# Reshaping a minibinder for a phage terminase small subunit

Our target was the small subunit of a phage terminase from Bacillota, possibly a single domain of it: MTKKEAYNKELNKLNEIFQDVEESDKKLVEGLIQDAAFLYAENYSLKKILDETGMIKIHPDNPSLQKPLPIAKEYRQNLNSYSIVVKSLSSVLQKKIDDDDDDMGDYE

The starting binder had 67 residues: KKKKKKKKSDDDKDKIVKRLELLKESVEDMLEMADEVFDEDDDGGDFKKVLKEVLDDLDKLIKKAKK

Predicted starting complex, target first:
């Protein structure tokens, strides 16, 4: 699966998850969805590079690791960014749950 | 056979649960990939811990949505 295919697959999934968000959240969620899918695809691609080179684990003690160091840094930055983005996305879903939890709003 | 607005409330629960489960699946994929890249004690361990916290939060939300 290519990087572009991984991005589109994850983007389509996230669009489905958040298709019914409130108008006030649509622009925020659209940006978060794009960021999450991008970061997912980035790390998918970086992992495939590590698999192909036989360097599945990143170990800073190996003298030959100078070239993999930028990949490891990018991977860690992507994980950090992804966790922030998905926490924000989960908060949108939590808000829908909290609104339903207390009770019957005014359903038409 | 369903009839009225009561179906709307049940459908909302099912939708929210499915959406949370789909989001959880994406986070699990990212954690699985991170496990293959980093050992537990490496720099990546801290970020895997953050993802595990996200999964725990999602599990709590799923339980709440099913109530």

The site was largely helical. The binder's first helix ran past the target's I17, K13, Y40 and K47, while its second followed the stretch from R76 to D101. All structures and binding effects here were computed, and may be mistaken.

Each round altered the template, meaning the best design so far. Swapped residues always belong to the binder, and the partners they touch belong to the target.

## Round 1: K5->L/R19->N

K5 had no lasting partner. R19, in the first helix, lay against the target's I17 and paired with D20, close to the like-charged K96. The ranking hardly moved, and the template stayed. L5 remained free, while N19 kept I17 and hydrogen-bonded to its backbone, perhaps offsetting the lost salt bridge.

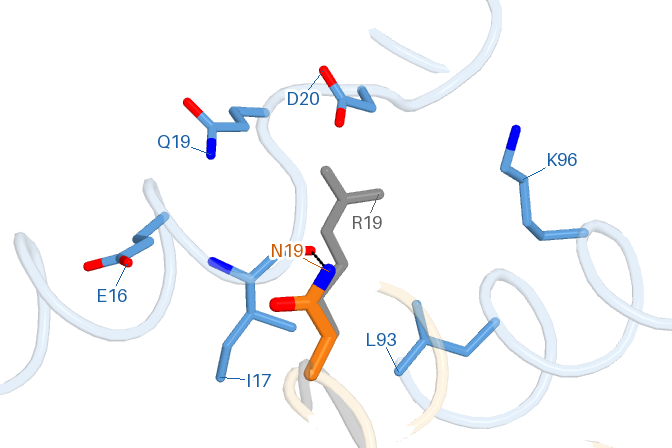
R19->N near the target's I17, D20 and K96, with the old side chain gray, the new one orange and target residues blue. Here and below, any dashes link polar atoms that lie close in one sampled model; only those that persist from model to model count as bonds in the text.

## Round 2: K8->G/E25->Y

Loop residue K8 was unengaged, whereas E25 formed a salt bridge with the target's K13. The predicted effect was neutral. Neither replacement found a steady partner, suggesting that this bridge was dispensable.

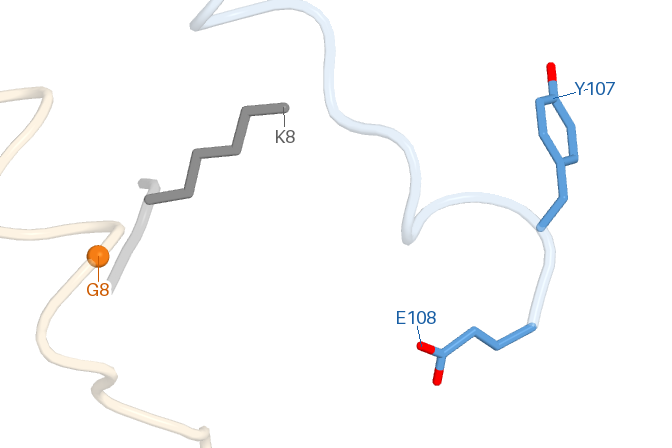
K8->G with the target's Y107 and E108.

## Round 3: K8->V/D35->G

The free K8 changed along with D35, whose backbone hydrogen-bonded to the target's K57. The calculation had no preference. G35 preserved that bond, which needs no side chain, and V8 made a backbone bond to D100 without evident benefit.

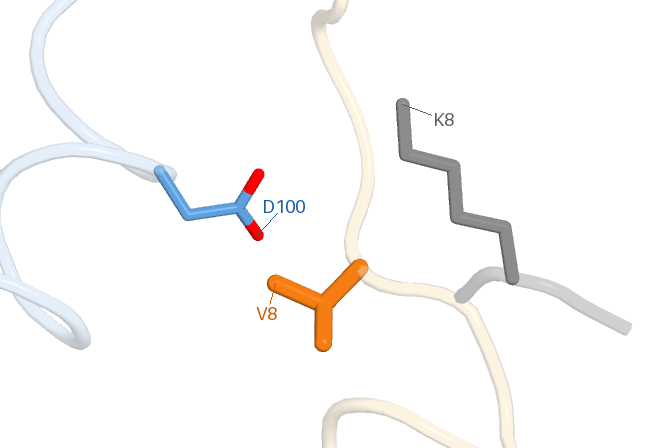
K8->V beside the target's D100, with the old binder laid onto the new pose.

## Round 4: D35->W/D43->R

D35 had its backbone bond to the target's K57, and loop residue D43 paired with R76. The swaps were predicted to be tolerated. Both positions lost their partners, so neither link appeared essential.

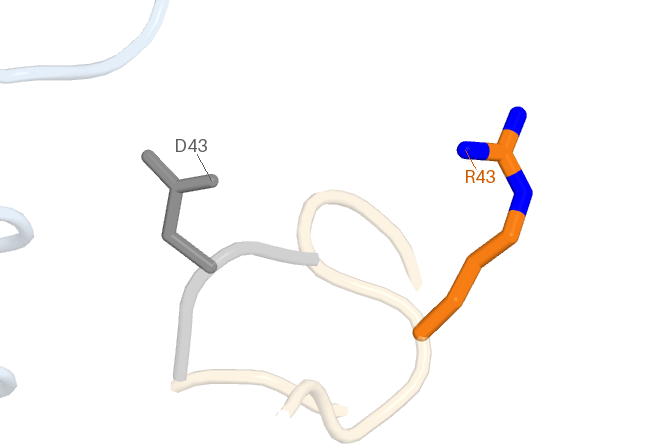
D43->R, with the old binder laid onto the new pose and no target residue near enough to draw.

## Round 5: L23->I/D39->Q

L23 rested against the target's S90, and D39, in the loop, formed a salt bridge with K57. This design ranked level with the template. I23 touched I17 and F18 instead, and Q39 stayed beside K57 without the charge, apparently an even exchange.

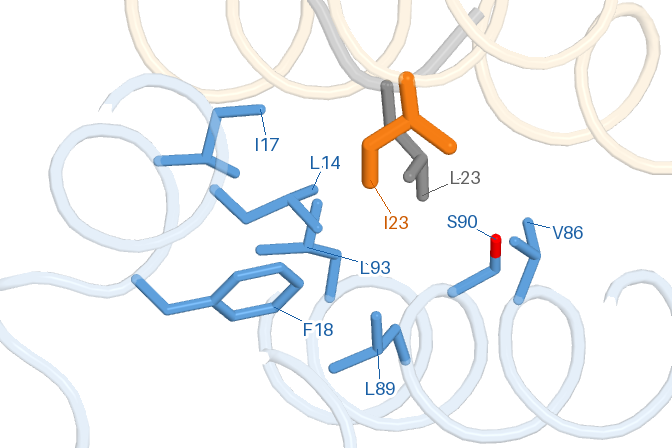
L23->I among the target's I17, F18 and S90.

## Round 6: L22->F/D42->E

L22 lay across the target's K13 and I17, with a backbone hydrogen bond to K13; D42 only grazed I58. Predicted affinity was essentially unchanged. E42 had no steady partner. F22 retained I17 and the backbone bond, so a ring seemed able to stand in for leucine.

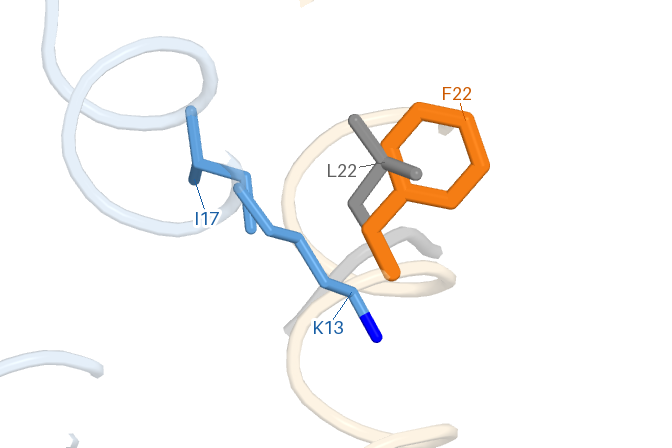
L22->F next to the target's K13 and I17.

## Round 7: L22->K/E25->D

Both original residues engaged the target's K13, L22 through packing and its backbone, E25 through charge. The pair was neither favored nor disfavored. K22 kept the backbone bond and I17 and added a salt bridge to E16, while the shorter D25 scarcely reached K13. One ion pair may have replaced another.

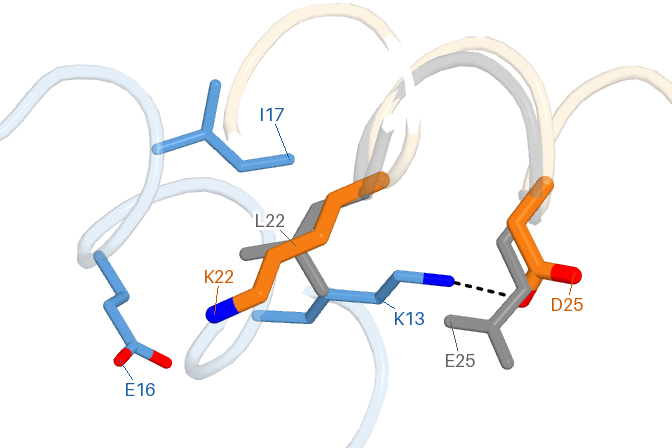
L22->K/E25->D with the target's K13, E16 and I17.

## Round 8: R19->N/F38->E

R19 engaged the target's I17 and D20, and F38, just past the first helix, leaned on Y75 and R76. The ranking stayed about the same. N19 again bonded to the I17 backbone, and E38 lost touch. New contacts elsewhere, including a bridge from binder K18 to target E16, may have compensated.

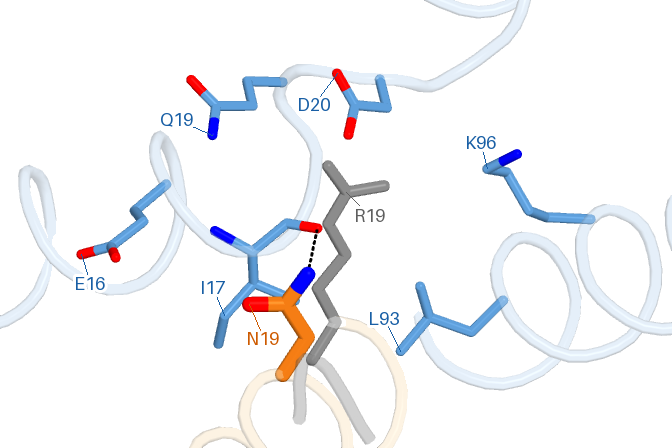
R19->N near the target's I17, D20 and K96.

## Round 9: V37->Y/L51->S

V37 nestled among the target's K47, L50 and Y75, while L51, in the second helix, met Y82 and S83. No clear change was predicted. Y37 traded Y75 for M55 and hydrogen-bonded to D51, and S51 bonded to S83. These gains may have been cancelled by packing lost along the binder's first helix.

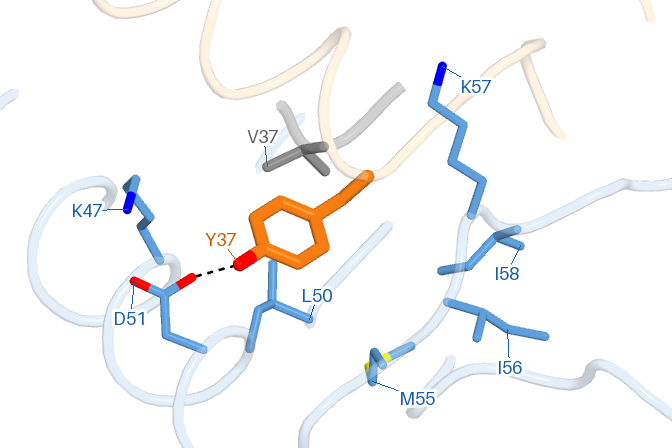
V37->Y with the target's K47, L50, D51 and M55.

## Round 10: A34->G/F38->L

A34 touched the target's L79, and F38 covered Y75 and R76. The calculation treated the result much like the template. G34 made a backbone bond to Y75, and L38 reached A72, Y75 and R76. As in round 8, the aromatic ring looked optional.

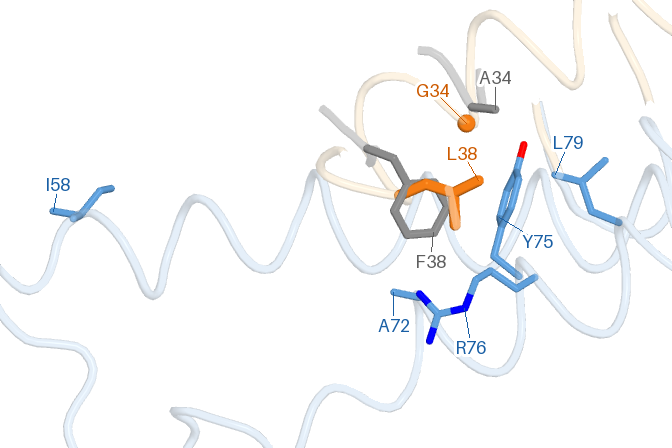
A34->G/F38->L with the target's A72, Y75, R76 and L79.

## Round 11: E40->D/K64->R

Loop residue E40 had no regular partner. K64, late in the second helix, touched the target's I97 and D101 and paired with D98. Predicted affinity held steady. D40 stayed free, and R64 kept I97 and the salt bridge, as suited a swap that conserved charge.

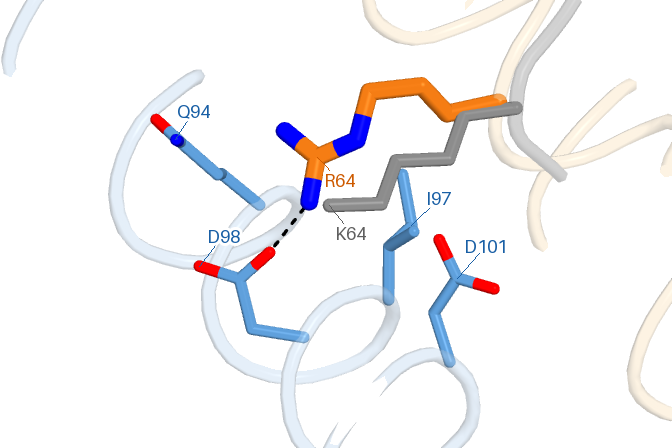
K64->R near the target's I97, D98 and D101.

## Round 12: L22->Y/D39->T

L22 contacted the target's K13 and I17, and D39 paired with K57. Both changes together were predicted to be tolerated, and the starting design remained the template. Y22 reproduced leucine's contacts, while T39 touched K57 without a bridge. Position 22 had now accepted F, K and Y, perhaps because each preserved the backbone bond and covered I17.

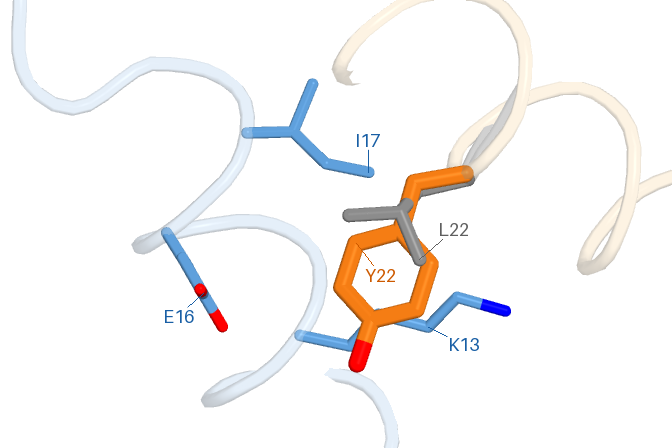
L22->Y beside the target's K13, E16 and I17.

## Round 13: V54->N/K67->Q

V54, midway along the second helix, sat against the target's K87; the terminal K67 had no steady contact. The design ranked better and became the template.

N54 settled against S83 and V86 and hydrogen-bonded to the S83 backbone. An amide can satisfy a backbone polar group as valine cannot, which may have outweighed packing lost at binder positions 23, 47 and 51. Q67 remained free, making N54 the likelier cause, though neither swap was tested alone.

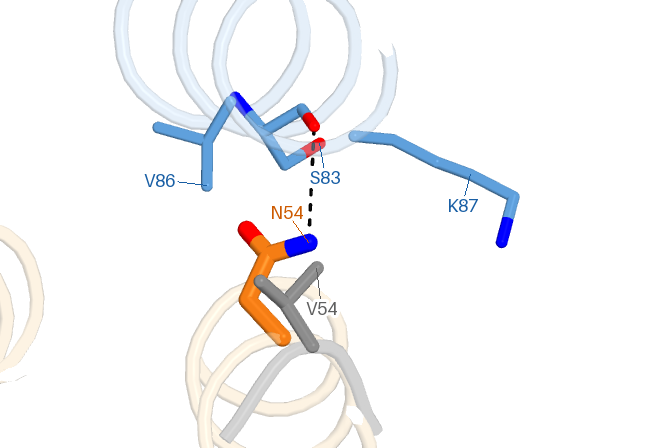
V54->N with the target's S83, V86 and K87.

## Round 14: S26->Y/V50->T

The small S26 hydrogen-bonded to the target's E10 and K13, and V50 touched S83. Predicted affinity decreased sharply, so the pair was dropped.

T50 still met S83. Y26 pushed in among E10, L14, Y82 and V86, bonding to E10 and Y82. Meanwhile, binder L22 and E25 lost their polar links to K13, and binder D29 lost its packing with Y40. The bulky ring probably disturbed its neighbors' fit, although T50 may have shared the blame.

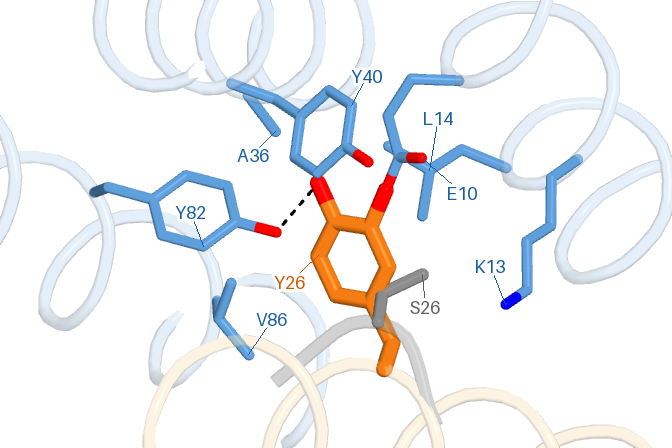
S26->Y among the target's E10, K13, L14, Y82 and V86.

## Round 15: F47->Q/V50->L

F47, early in the second helix, lay against the target's R76 and L79, with V50 beside S83. The predicted effect was positive, and both swaps joined the template.

Q47 kept both partners and added packing and a hydrogen bond with N80, whereas L50 only brushed N80 and S83. Glutamine plausibly suited this mixed surface, its methylenes covering L79 and its amide meeting N80. The separate contributions remained unknown.

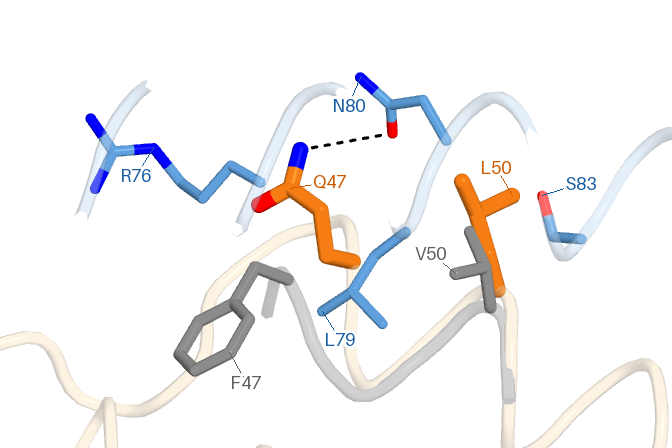
F47->Q/V50->L with the target's R76, L79, N80 and S83.

## Round 16: L61->M/K64->E

L61 touched the target's S90 and Q94, while K64 lay against I97 and paired with D98. The ranking showed no real shift. M61 extended to I97, and E64 kept I97 but brought negative charge near D98 and D101. The expected penalty did not appear, perhaps because solvent screens charges near a helix end.

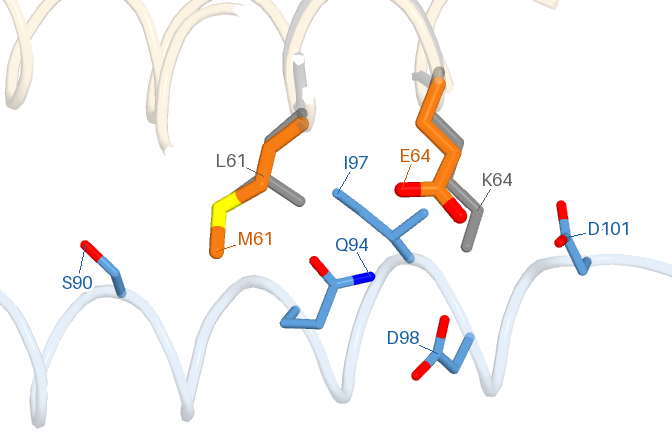
L61->M/K64->E near the target's Q94, I97, D98 and D101.

## Round 17: L20->F/L58->E

L20 rested against the target's L93, and L58 made only glancing contact with S90. The calculation disfavored this pair, and it was discarded.

F20 reached both L93 and I97, and E58 hydrogen-bonded to S90, so the new contacts did not explain the decline. The ring may have crowded the interface, or the glutamate may have been costly to shield from water.

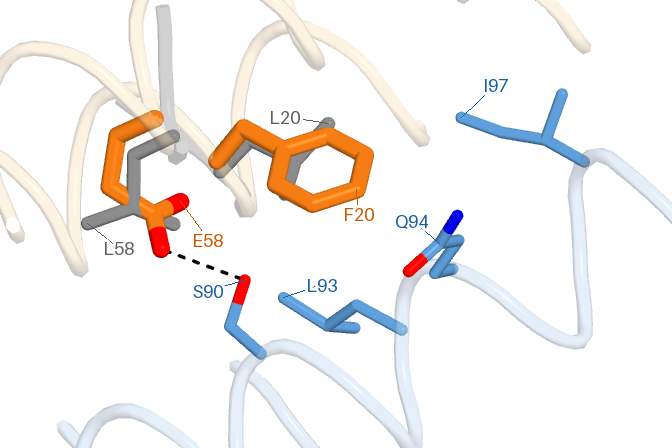
L20->F/L58->E with the target's S90, L93, Q94 and I97.

## Round 18: D43->E/L61->M

In this template D43 had no steady partner, and L61 met the target's S90 and Q94. Predicted affinity barely changed. The longer E43 formed a salt bridge with R76, and M61 again reached I97. Echoing round 4, the loop's bridge seemed to count for little.

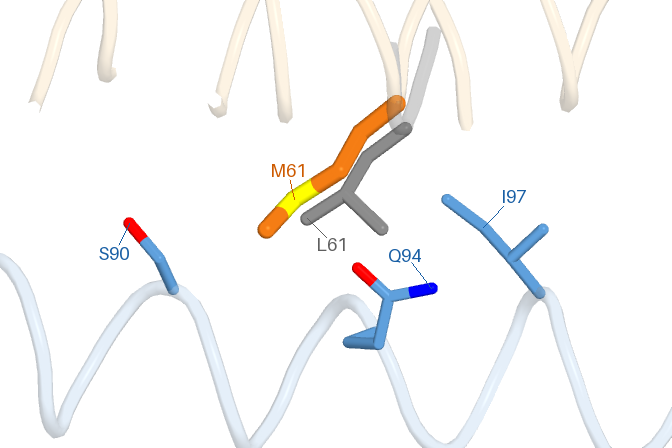
L61->M beside the target's S90, Q94 and I97.

## Round 19: I16->L/L61->M

I16, in the first helix, touched the target's I97, while L61 lay by S90 and Q94. The design ranked alongside the template and was not adopted. L16 spread across L93, K96 and I97, and M61 added I97. Binder R19, however, lost its bond to the I17 backbone and its packing with D20, possibly cancelling any gain.

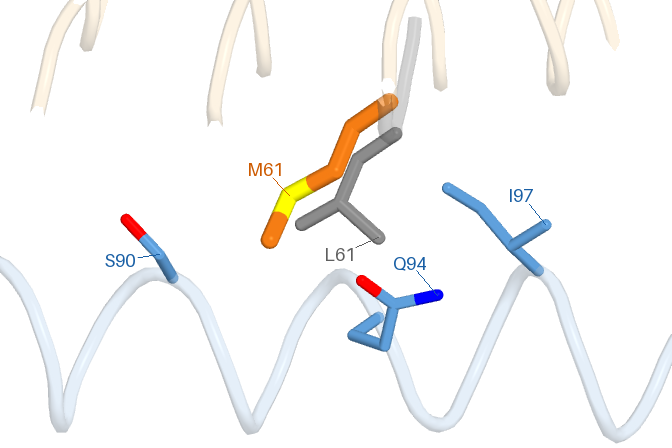
L61->M with the target's S90, Q94 and I97.

## What the target wanted

The best design came from round 15 and carried F47->Q/V50->L/V54->N/K67->Q. It ranked far better than the start, with a confidently predicted interface: KKKKKKKKSDDDKDKIVKRLELLKESVEDMLEMADEVFDEDDDGGDQKKLLKENLDDLDKLIKKAKQ

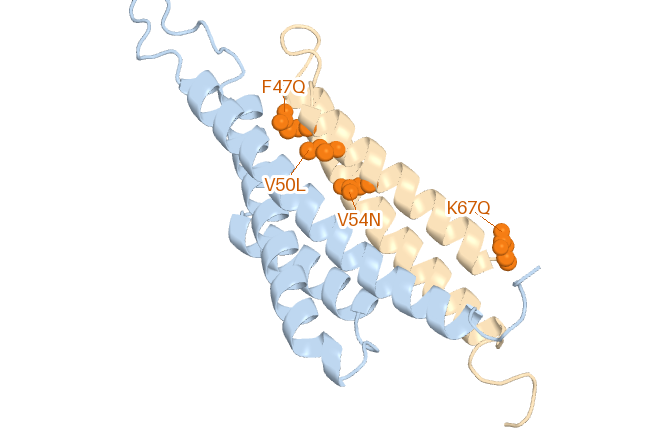
The final complex, with the target pale blue, the binder pale orange and side chains that differ from the start as orange spheres.

The predictions favored a nonpolar first-helix face: binder I16 and L20 against target I97 and L93, V27 against V86, and M30, M33 and V37 along Y40, Y44, K47 and Y75. Positions 27, 30 and 33 were never varied, so their role rested on modelled contacts alone. Beside them, a small hydrogen-bonding side chain at binder position 26 appeared to suit the target's E10 and K13.

On the second helix, the favored designs carried amides: binder Q47 by the target's L79 and N80, and N54 by S83 and V86. Each arrived with a companion swap, and the N54 hydrogen bond was not evident in the final model, leaving its fit there as the steadier feature.

Binder positions 22, 38 and 61 and the peripheral salt bridges were forgiving. The combinations to avoid were S26->Y/V50->T and L20->F/L58->E. Both put a large ring into the first helix's binding face, and both ranked worse despite making new contacts.